Interviewer: What chemical problem does this site pose?

Designer: It is a greasy strip with charged edges. The target is the epoxyqueuosine reductase QueH from Pyramidobacter, an enzyme of tRNA modification. Its strand residues L62, I63 and V64 sit beside P61 and L107, and they want nonpolar partners. Around them lie K4, R65 and K103, which are positive, and E106, which is negative. A binder has to cover the grease without putting the wrong charge at the rim.

Interviewer: Here are the two chains.
Target: MEEKLLFHACCGPCATTGVHALTEEKREVTLYFYGGNIHPYDEWQRRLEALQKLAAAYCLPLIVRPYDTSEWDRRTAGLENEREGGRRCERCMRLQLESAAEKAAELSVSTLCTSLTLSPQKHPDLINLWGRELAGRYALNWEERIWRKKNGQLFSVRECKRLGLYRQNYCGCRYSMERPHHF
Starting binder, 67 residues: NGGIRITITVGLNEDGNVEIYVEFRDGDDVDIIRDIAPANSPELIRRAFRQVADIIRRLTAAALRRR

Predicted structure:
């Protein structure tokens, strides 16, 4: 049997390009959804539904953590006033990757990969640095990919349209929600 | 007290797909596993069950290692 790959999916749209590419490469992919960074529950449900549609379209198993934001709230306490893309967001992505690494190790799945490198608003070199560090800690192979390269984001837009996937309009946490403009 | 509880639900949905839903519980630790296959493809249905069975075996092995 080929070694299995656990694919951390932050959302349906972010995972499209990676799922397609890894499936074409004949990798055995299992999707993993952390979800503890997403507020409120209804948004978590919408994102989970989108990811379920993607998993179904590619006939892939999906592992889901029950919705619980308490660990995320504890680990990001004191970072409420940080700018978008700053220390709070760094902690958020590292928490997601840490959860995925622990799950891969628990499952005895040797390879970990993430969908986080599709987004143009995130720093793929930092994400891959954190991934290598975590994978080393858990004795995993880190599958290093920058999914947005080679028109990966355009593919994602098209695949989301083809599959009818919900596309979010904020990163996920309560601090990333669009604020009203005050005049 | 620490037993492992595995709940497996299999159904046919309105889209003509076989859905496999598993709740794997080891005390307070819970994982949900989902997989799906077209009802008209015996090969894909077998693959989905094999994938889910493999995940259950791995979670069970992990749960036993913790004891």
């Amino acid at each position: 049997m080929e070694e299995k790959l656990l694919f951390h999916a932050c959302c349906g749209p972010c995972a499209t390009t990676g799922v397609h590419a890894l499936t074409e490469e004949k990798r055995e992919v299992t999707l993993y959804f952390y979800g503890g960074n997403i507020h409120p529950y209804d948004e978590w449900q919408r994102r989970l539904e989108a990811l379920q549609k993607l998993a179904a379209a590619y006939c892939l198993p999906l592992i889901v953590r029950p919705y619980d934001t308490s660990e995320w709230d504890r680990r990001t306490a004191g970072l409420e006033n940080e700018r978008e893309g700053g220390r709070r967001c760094e902690r958020c992505m590292r928490l997601q990757l840490e959860s995925a690494a622990e799950k891969a190790a628990e499952l005895s799945v040797s390879t970990l990969c993430t969908s986080l490198t599709l987004s143009p608003q995130k720093h793929p070199d930092l994400i891959n640095l954190w991934g290598r560090e975590l994978a080393g800690r858990y004795a995993l192979n880190w599958e290093e990919r920058i999914w947005r390269k080679k028109n990966g984001q355009l593919f994602s837009v098209r695949e989301c349209k083809r599959l009818g996937l919900y596309r979010q309009n904020y990163c996920g946490c309560r601090y990333s929600m669009e604020r009203p403009h005050h005049f | 007290n620490g037993g492992i509880r595995i709940t497996i639900t299999v159904g046919l949905n309105e889209d003509g797909n076989v859905e496999i839903y598993v709740e794997f519980r080891d005390g307070d630790d819970v994982d949900i596993i989902r997989d799906i296959a077209p009802a008209n493809s015996p090969e894909l249905i077998r693959r989905a069950f094999r994938q889910v069975a493999d995940i259950i075996r791995r979670l069970t092995a992990a749960a036993l290692r913790r004891r």

Designer: The binder lays one strand, residues 29 to 36, along the target's L62 to V64, and one long helix, from about residue 44 to 66, across P61, L107 and E106. Everything we discuss is computed, not measured: the complexes are predicted structures, and each mutant is judged by how its predicted interface scores.

Interviewer: Begin with the helix. What does the double mutant L59F, R65E alter?

Designer: In the starting design, L59 packs against the target's L107, and the R65 side chain hydrogen-bonds to the backbone of E106. With both changes, the mutant falls far behind in the prediction, and the working design stays as it is. The model finds no reliable placement, so there are no new contacts to read. Putting a negative E65 near the target's E106 probably hurts, but the pair can't be separated.

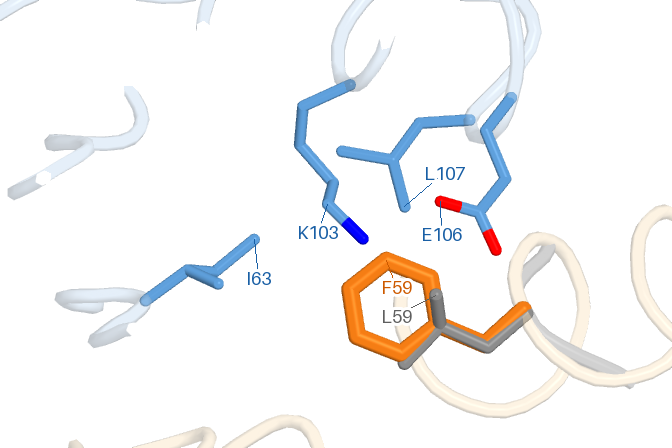
L59F on the binder, laid onto the earlier design's pose, with target residues I63, K103, E106 and L107; the old side chain is gray, the new one orange and the target blue. These views use one predicted model apiece and draw its polar contacts as dashes; the description keeps to bonds found in a majority of the models.

Interviewer: Now R34M with R58S, one change on the strand and one on the helix.

Designer: R34 hydrogen-bonds to the target's Q52 and pairs backbone to backbone with L62. R58 lies over K4 and L107, and its side chain bonds to the backbone of L107 and S108. The score barely moves, and neither change is kept. M34 still covers Q52 and keeps the backbone pairing, while the small S58 holds on to the bond with L107's backbone. That retained bond may be why so much trimming costs so little.

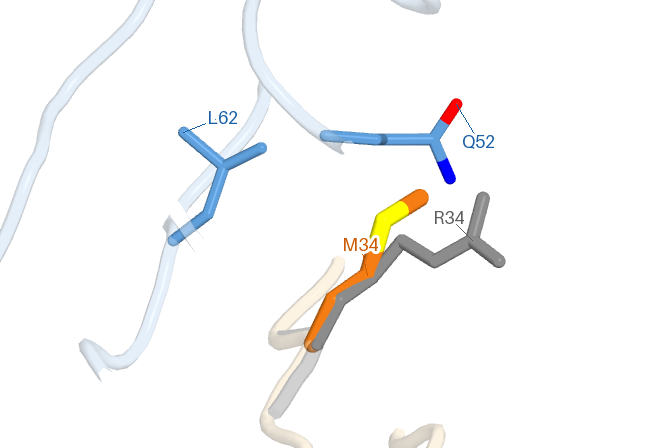
R34M on the binder strand, beside target residues Q52 and L62.

Interviewer: What if L59 becomes a tryptophan, L59W, with nothing else altered?

Designer: L59 is the leucine resting on the target's L107. The mutant is inferior by the score, and L59 remains. W59 still reaches L107, but the binder's D31 and I55 both lose their contact with I63. The likely reason is size: the bigger ring seems to cost neighbouring contacts.

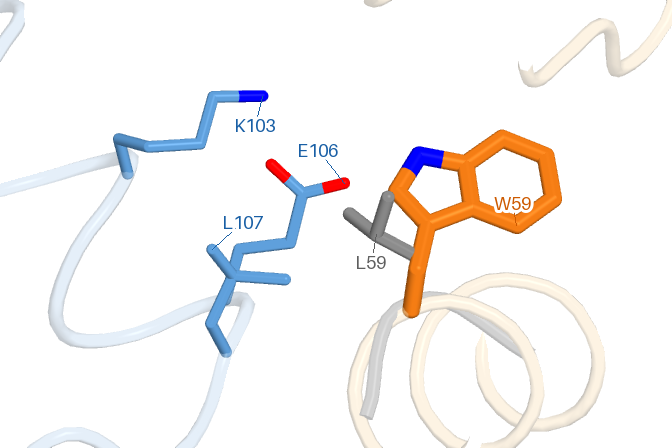
L59W on the binder helix, with target residues K103, E106 and L107.

Interviewer: Two tryptophans on the strand, then: I32W and D35W.

Designer: I32 packs on the target's V64 and pairs with it backbone to backbone, and D35 lies against P61. Computed binding stays level, so the working design doesn't change. W32 spreads over W44, V64 and P66 and keeps the pairing; W35 covers C59, L60 and P61. Against that, the binder's R47 loses its bond to the backbone of C59. More aromatic surface brings no predicted benefit here.

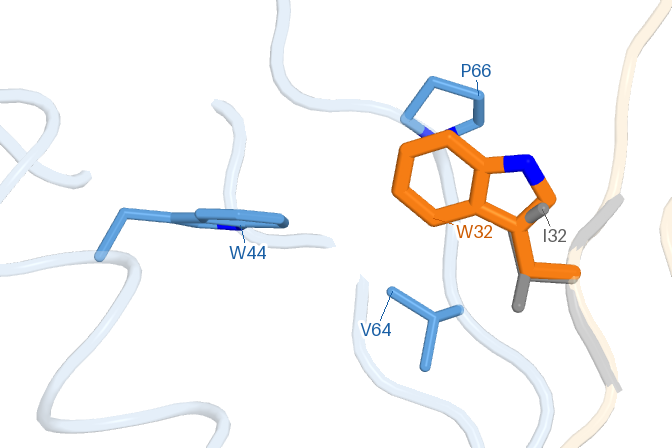
I32W on the binder strand, with target residues W44, V64 and P66.

Interviewer: Back on the helix, I55T.

Designer: I55 sits on the target's P61 and I63, in the middle of the grease. This single change brings a large predicted loss, and I55 stays. The model no longer places the binder with any confidence. Threonine is smaller and more polar than isoleucine, which probably suits this nonpolar spot badly.

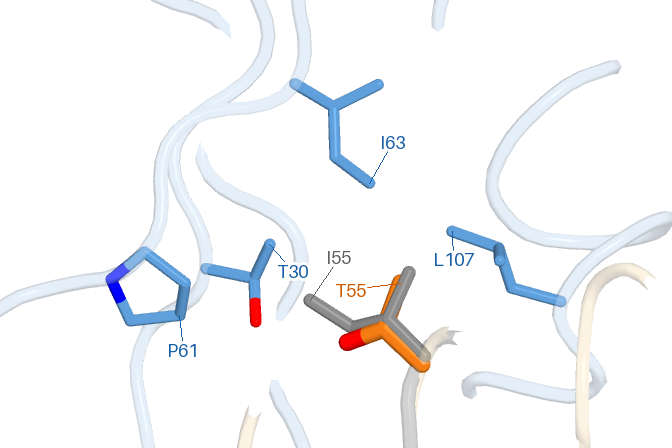
I55T on the binder helix, laid onto the earlier design's pose, with target residues T30, P61, I63 and L107.

Interviewer: And D31Q together with Q51R?

Designer: D31 makes salt bridges with the target's R65 and K103 and touches I63, yet it also sits near E106, a like charge. Q51 packs on P61. The mutant ends up about even with the working design and isn't carried forward. Q31 hydrogen-bonds to K103 and E106, and R51 adds a bond to the backbone of C59. Meanwhile, V30 and R47 each lose a hydrogen bond, so gains and losses may roughly cancel.

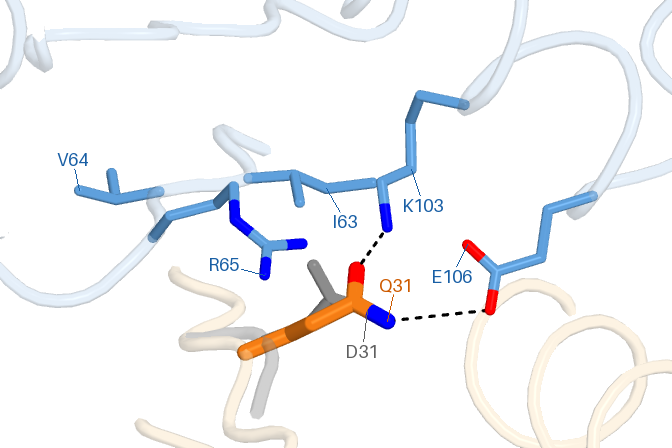
D31Q on the binder strand, with target residues I63, V64, R65, K103 and E106.

Interviewer: R58 returns, this time as R58Y.

Designer: This is the arginine over the target's K4 and L107, bonded to the backbone of L107 and S108. Computed binding goes down, and the arginine is retained. Y58 packs on L107 and S108 but makes neither of those hydrogen bonds, and the binder's R65 loses its bond to E106's backbone as well. Lost polar contacts are the likely cause, since S58 kept one of them and held level.

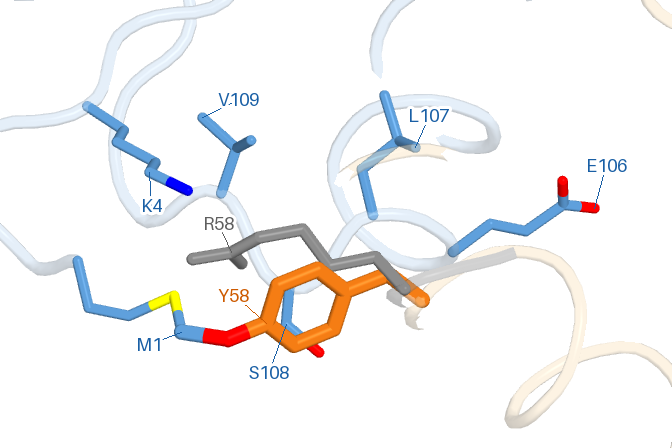
R58Y on the binder helix, with target residues M1, K4, E106, L107, S108 and V109.

Interviewer: Near the end of the helix, R66H.

Designer: R66 forms a salt bridge with the target's E106. The mutant drops a long way behind in the prediction, so R66 stays. H66 has no lasting contact with the target. Histidine is shorter and often uncharged, which probably makes it a poor replacement for that salt bridge.

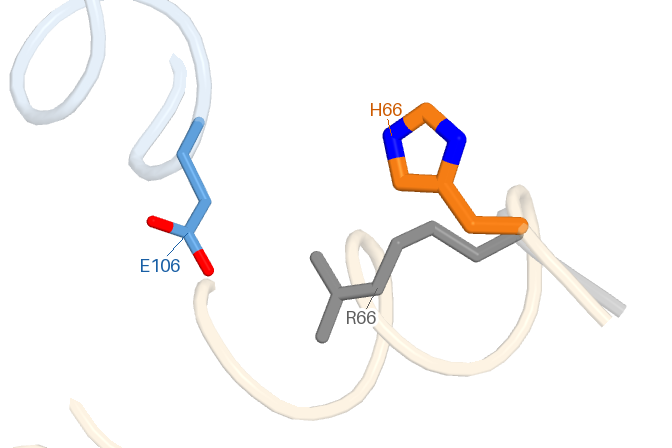
R66H on the binder helix, with target residue E106.

Interviewer: On the strand again, R34V.

Designer: R34 contacts Q52 and shares backbone pairing with L62 on the target. There is no real difference by the score, and the change is set aside. V34 gives up Q52 altogether but keeps the pairing. Contact with Q52 therefore seems to matter little.

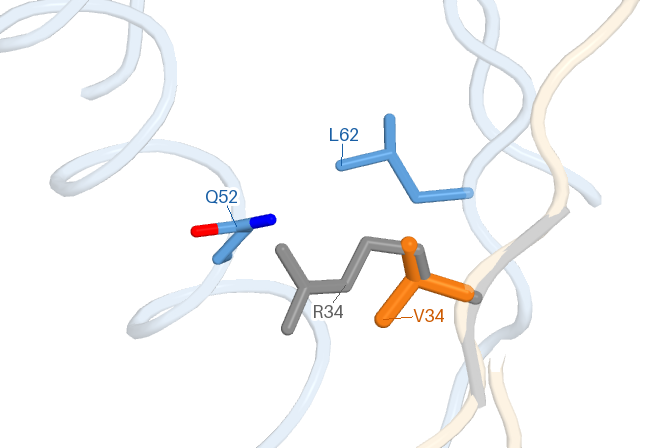
R34V on the binder strand, with target residues Q52 and L62.

Interviewer: D31I swaps a charge for grease. What does D31 lose by it?

Designer: It gives up the salt bridges with the target's R65 and K103, along with the awkward closeness to E106. Even so, the mutant comes out ahead in the prediction, and I31 joins the working design. I31 packs on I63, V64 and the side chains of R65 and K103. The binder's D29 loses its salt bridge with R65, and V30 loses a backbone hydrogen bond there. Nonpolar cover over I63 and V64 probably outweighs those losses; Q31, also uncharged but polar, brought no gain.

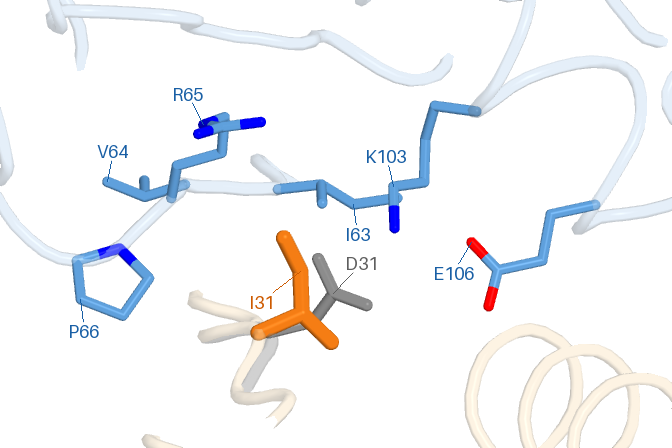
D31I on the binder strand, with target residues I63, V64, R65, P66, K103 and E106.

Interviewer: With I31 in place, what about R34K?

Designer: R34 now packs on the target's Q52 without the side-chain hydrogen bond, and still pairs with L62. The result is a near tie, and R34 stays. K34 makes the same contacts. One positive side chain replaces another, so little change is unsurprising.

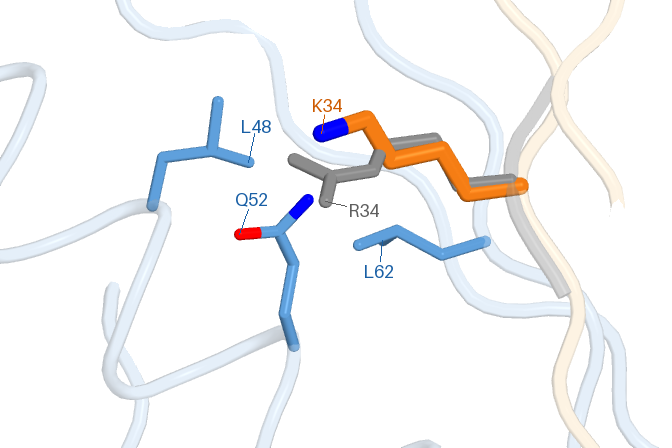
R34K on the binder strand, with target residues L48, Q52 and L62.

Interviewer: Next, I33Y with I36L.

Designer: I33 has only a slight brush with the target's L62, while I36 packs on A56. Together the changes are far inferior by the score, and both are dropped. Y33 reaches P61 and I63, and L36 stays on A56, but elsewhere I31 loses V64, L44 loses C59 and I55 trades P61 for L107. The bulky tyrosine may disturb its neighbours, though the pair leaves each share unknown.

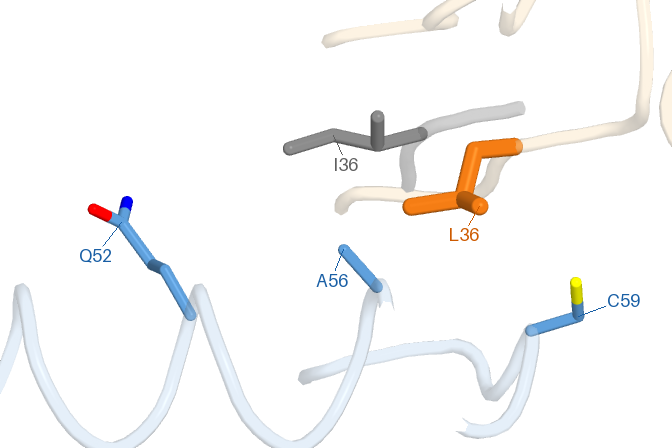
I36L on the binder strand, with target residues Q52, A56 and C59.

Interviewer: Another strand pair: R34I and D35N.

Designer: R34 rests on Q52 and pairs with L62; D35 packs on the target's P61. There is a predicted gain, and both changes enter the working design. Yet I34 and N35 make the same listed contacts as the residues they replace, so the contacts don't explain it. Nor can the credit be divided between them.

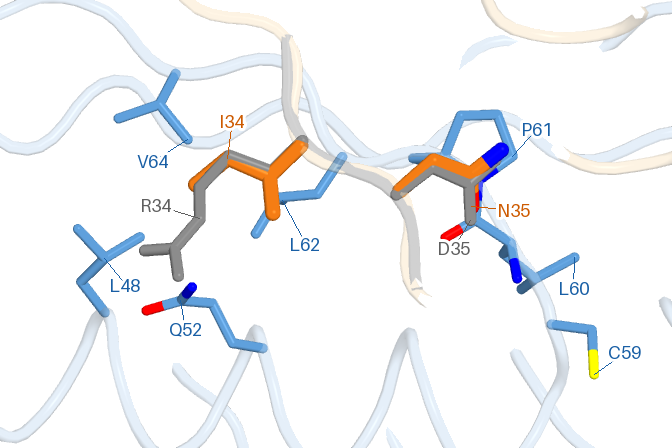
R34I and D35N on the binder strand, with target residues L48, Q52, C59, L60, P61, L62 and V64.

Interviewer: I32M with R65D?

Designer: I32 pairs with and packs on the target's V64, and R65 bonds to the backbone of E106. The mutant lands far behind, and the working design holds. The binder moves: I33 takes over the pairing with V64, M32 turns up on I63, I31 loses its contacts with I63, V64 and R65, and D65 finds no stable partner. A negative D65 near E106 is a plausible culprit, but M32 could share the blame.

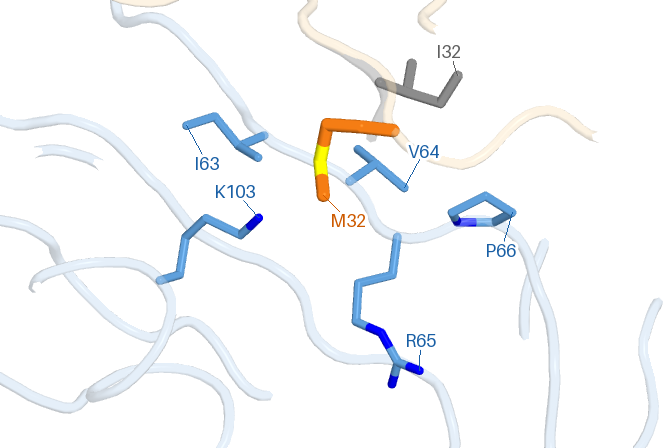
I32M on the binder strand, with target residues I63, V64, R65, P66 and K103.

Interviewer: Then I55M and R58I, both on the helix.

Designer: I55 covers P61 and I63. R58 covers L107 and bonds to the backbone of L107 and S108, despite the like charge of the target's K4. Computed binding goes down, and neither change is kept. M55 gains T30 and L107, but I58 touches only L107 and makes no hydrogen bond. Losing those bonds probably matters more than the added grease, though the two changes come together.

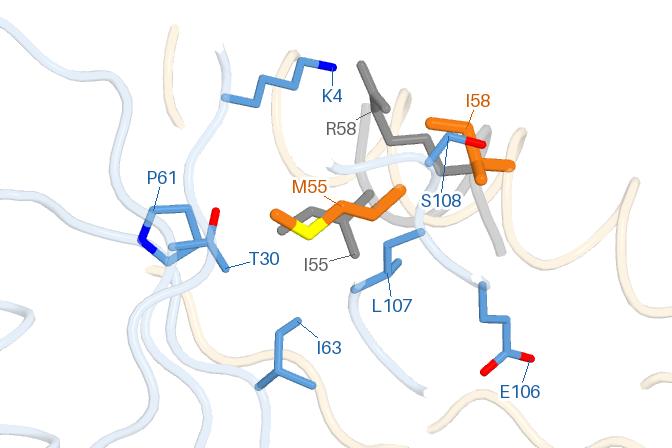
R58I and I55M on the binder helix, with target residues K4, T30, P61, I63, E106, L107 and S108.

Interviewer: What about two leucines, I32L and Q51L?

Designer: I32 is the residue paired with the target's V64, and Q51 lies on P61. This is another heavy predicted loss, and the working design is unchanged. L51 touches P61 and L107, but the strand shifts: I33 and N35 take over the backbone pairing, L32 moves to I63, and I31 loses its contacts with I63, V64 and R65. Why such mild changes go with a shift isn't clear from the contacts.

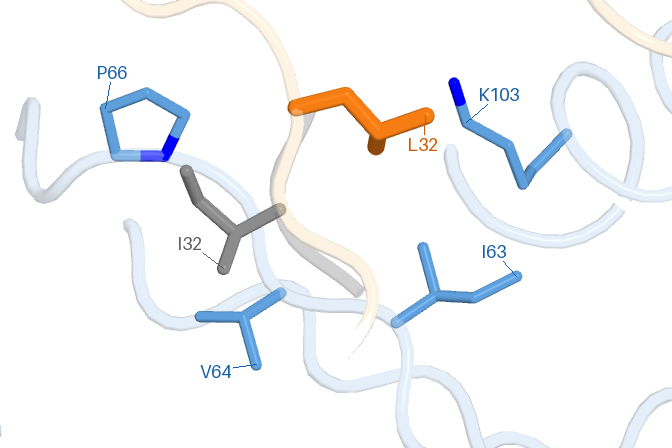
I32L on the binder strand, with target residues I63, V64, P66 and K103.

Interviewer: N35D puts the aspartate back, alongside A62F.

Designer: N35 packs on the target's P61, and A62 on E106. The mutant comes out behind in the prediction, so N35 and A62 stay. D35 still meets P61 and F62 still meets E106, but the binder's R65 and R66 lose their hydrogen bond and salt bridge to E106. The large F62 may crowd them, though D35 could contribute.

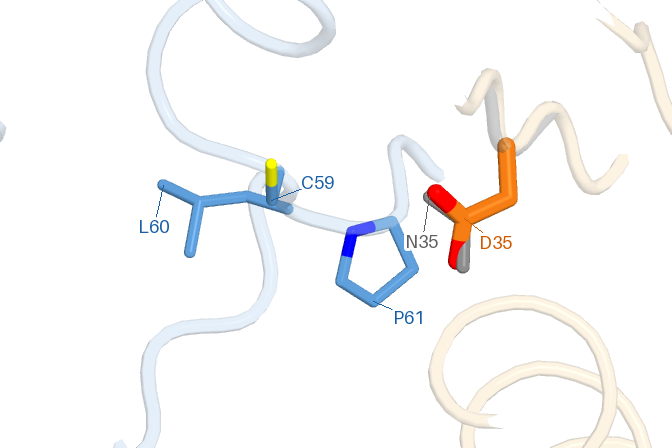
N35D on the binder strand, with target residues C59, L60 and P61.

Interviewer: And R58Y again, now in the updated working design?

Designer: R58 still bonds to the backbone of L107 and S108 and lies over K4 and L107 on the target. The mutant is far inferior by the score, and R58 stays. This time the model offers no dependable placement at all. Tyrosine can't supply arginine's positive charge or its full bonding capacity, which is probably part of the reason.

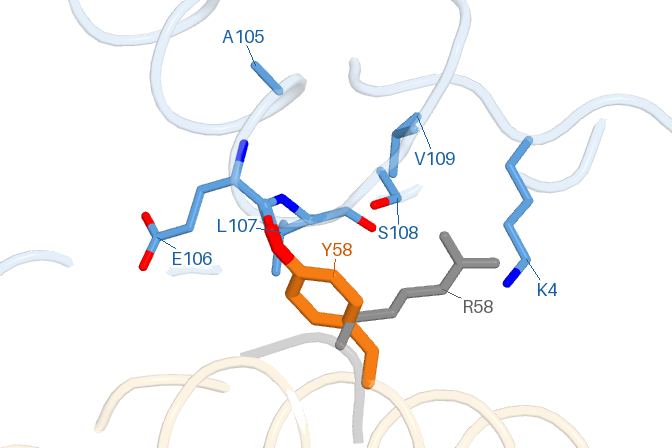
R58Y on the binder helix, with target residues K4, A105, E106, L107, S108 and V109.

Interviewer: Which design stands at the end?

Designer: The one carrying D31I, R34I and D35N. It is far superior to the start by the score, and its predicted interface is confident.
Final binder: NGGIRITITVGLNEDGNVEIYVEFRDGDDVIIIINIAPANSPELIRRAFRQVADIIRRLTAAALRRR

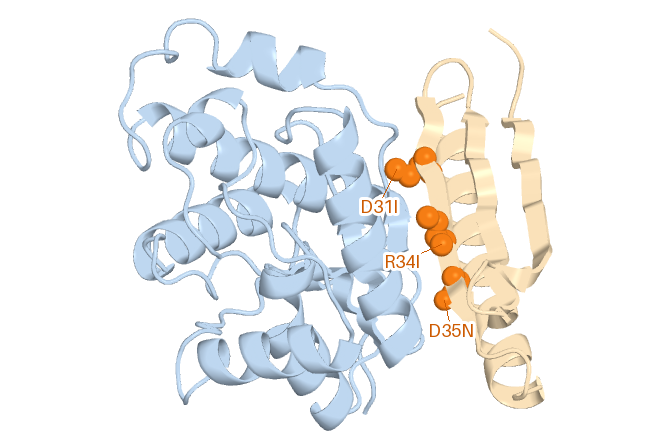
The whole final complex, with the target pale blue, the binder pale orange and the side chains that differ from the start as orange spheres.

Interviewer: So what does this target want from a binder?

Designer: The predictions favor a nonpolar strand against L62 to V64. Position 31 wants a greasy side chain such as isoleucine. Position 32 is best left as isoleucine: tryptophan held level, while methionine and leucine came with a shifted strand, each alongside a second change. Position 34 is forgiving, since M, V and K all scored about even, and isoleucine gained only together with N35. At 35, asparagine is favored but unproven on its own.

On the helix, I55 and L59 should stay medium-sized and nonpolar over P61, I63 and L107. Position 58 needs a side chain that can bond to the backbone of L107; arginine is the safest choice, and serine was tolerated. R66 should remain to answer E106. R65 probably should too, as both acidic replacements did badly, though always in company.

What to avoid is acid near E106, polar residues in the greasy centre, and oversized rings where the helix packs closely. Whether the final design truly binds is unknown.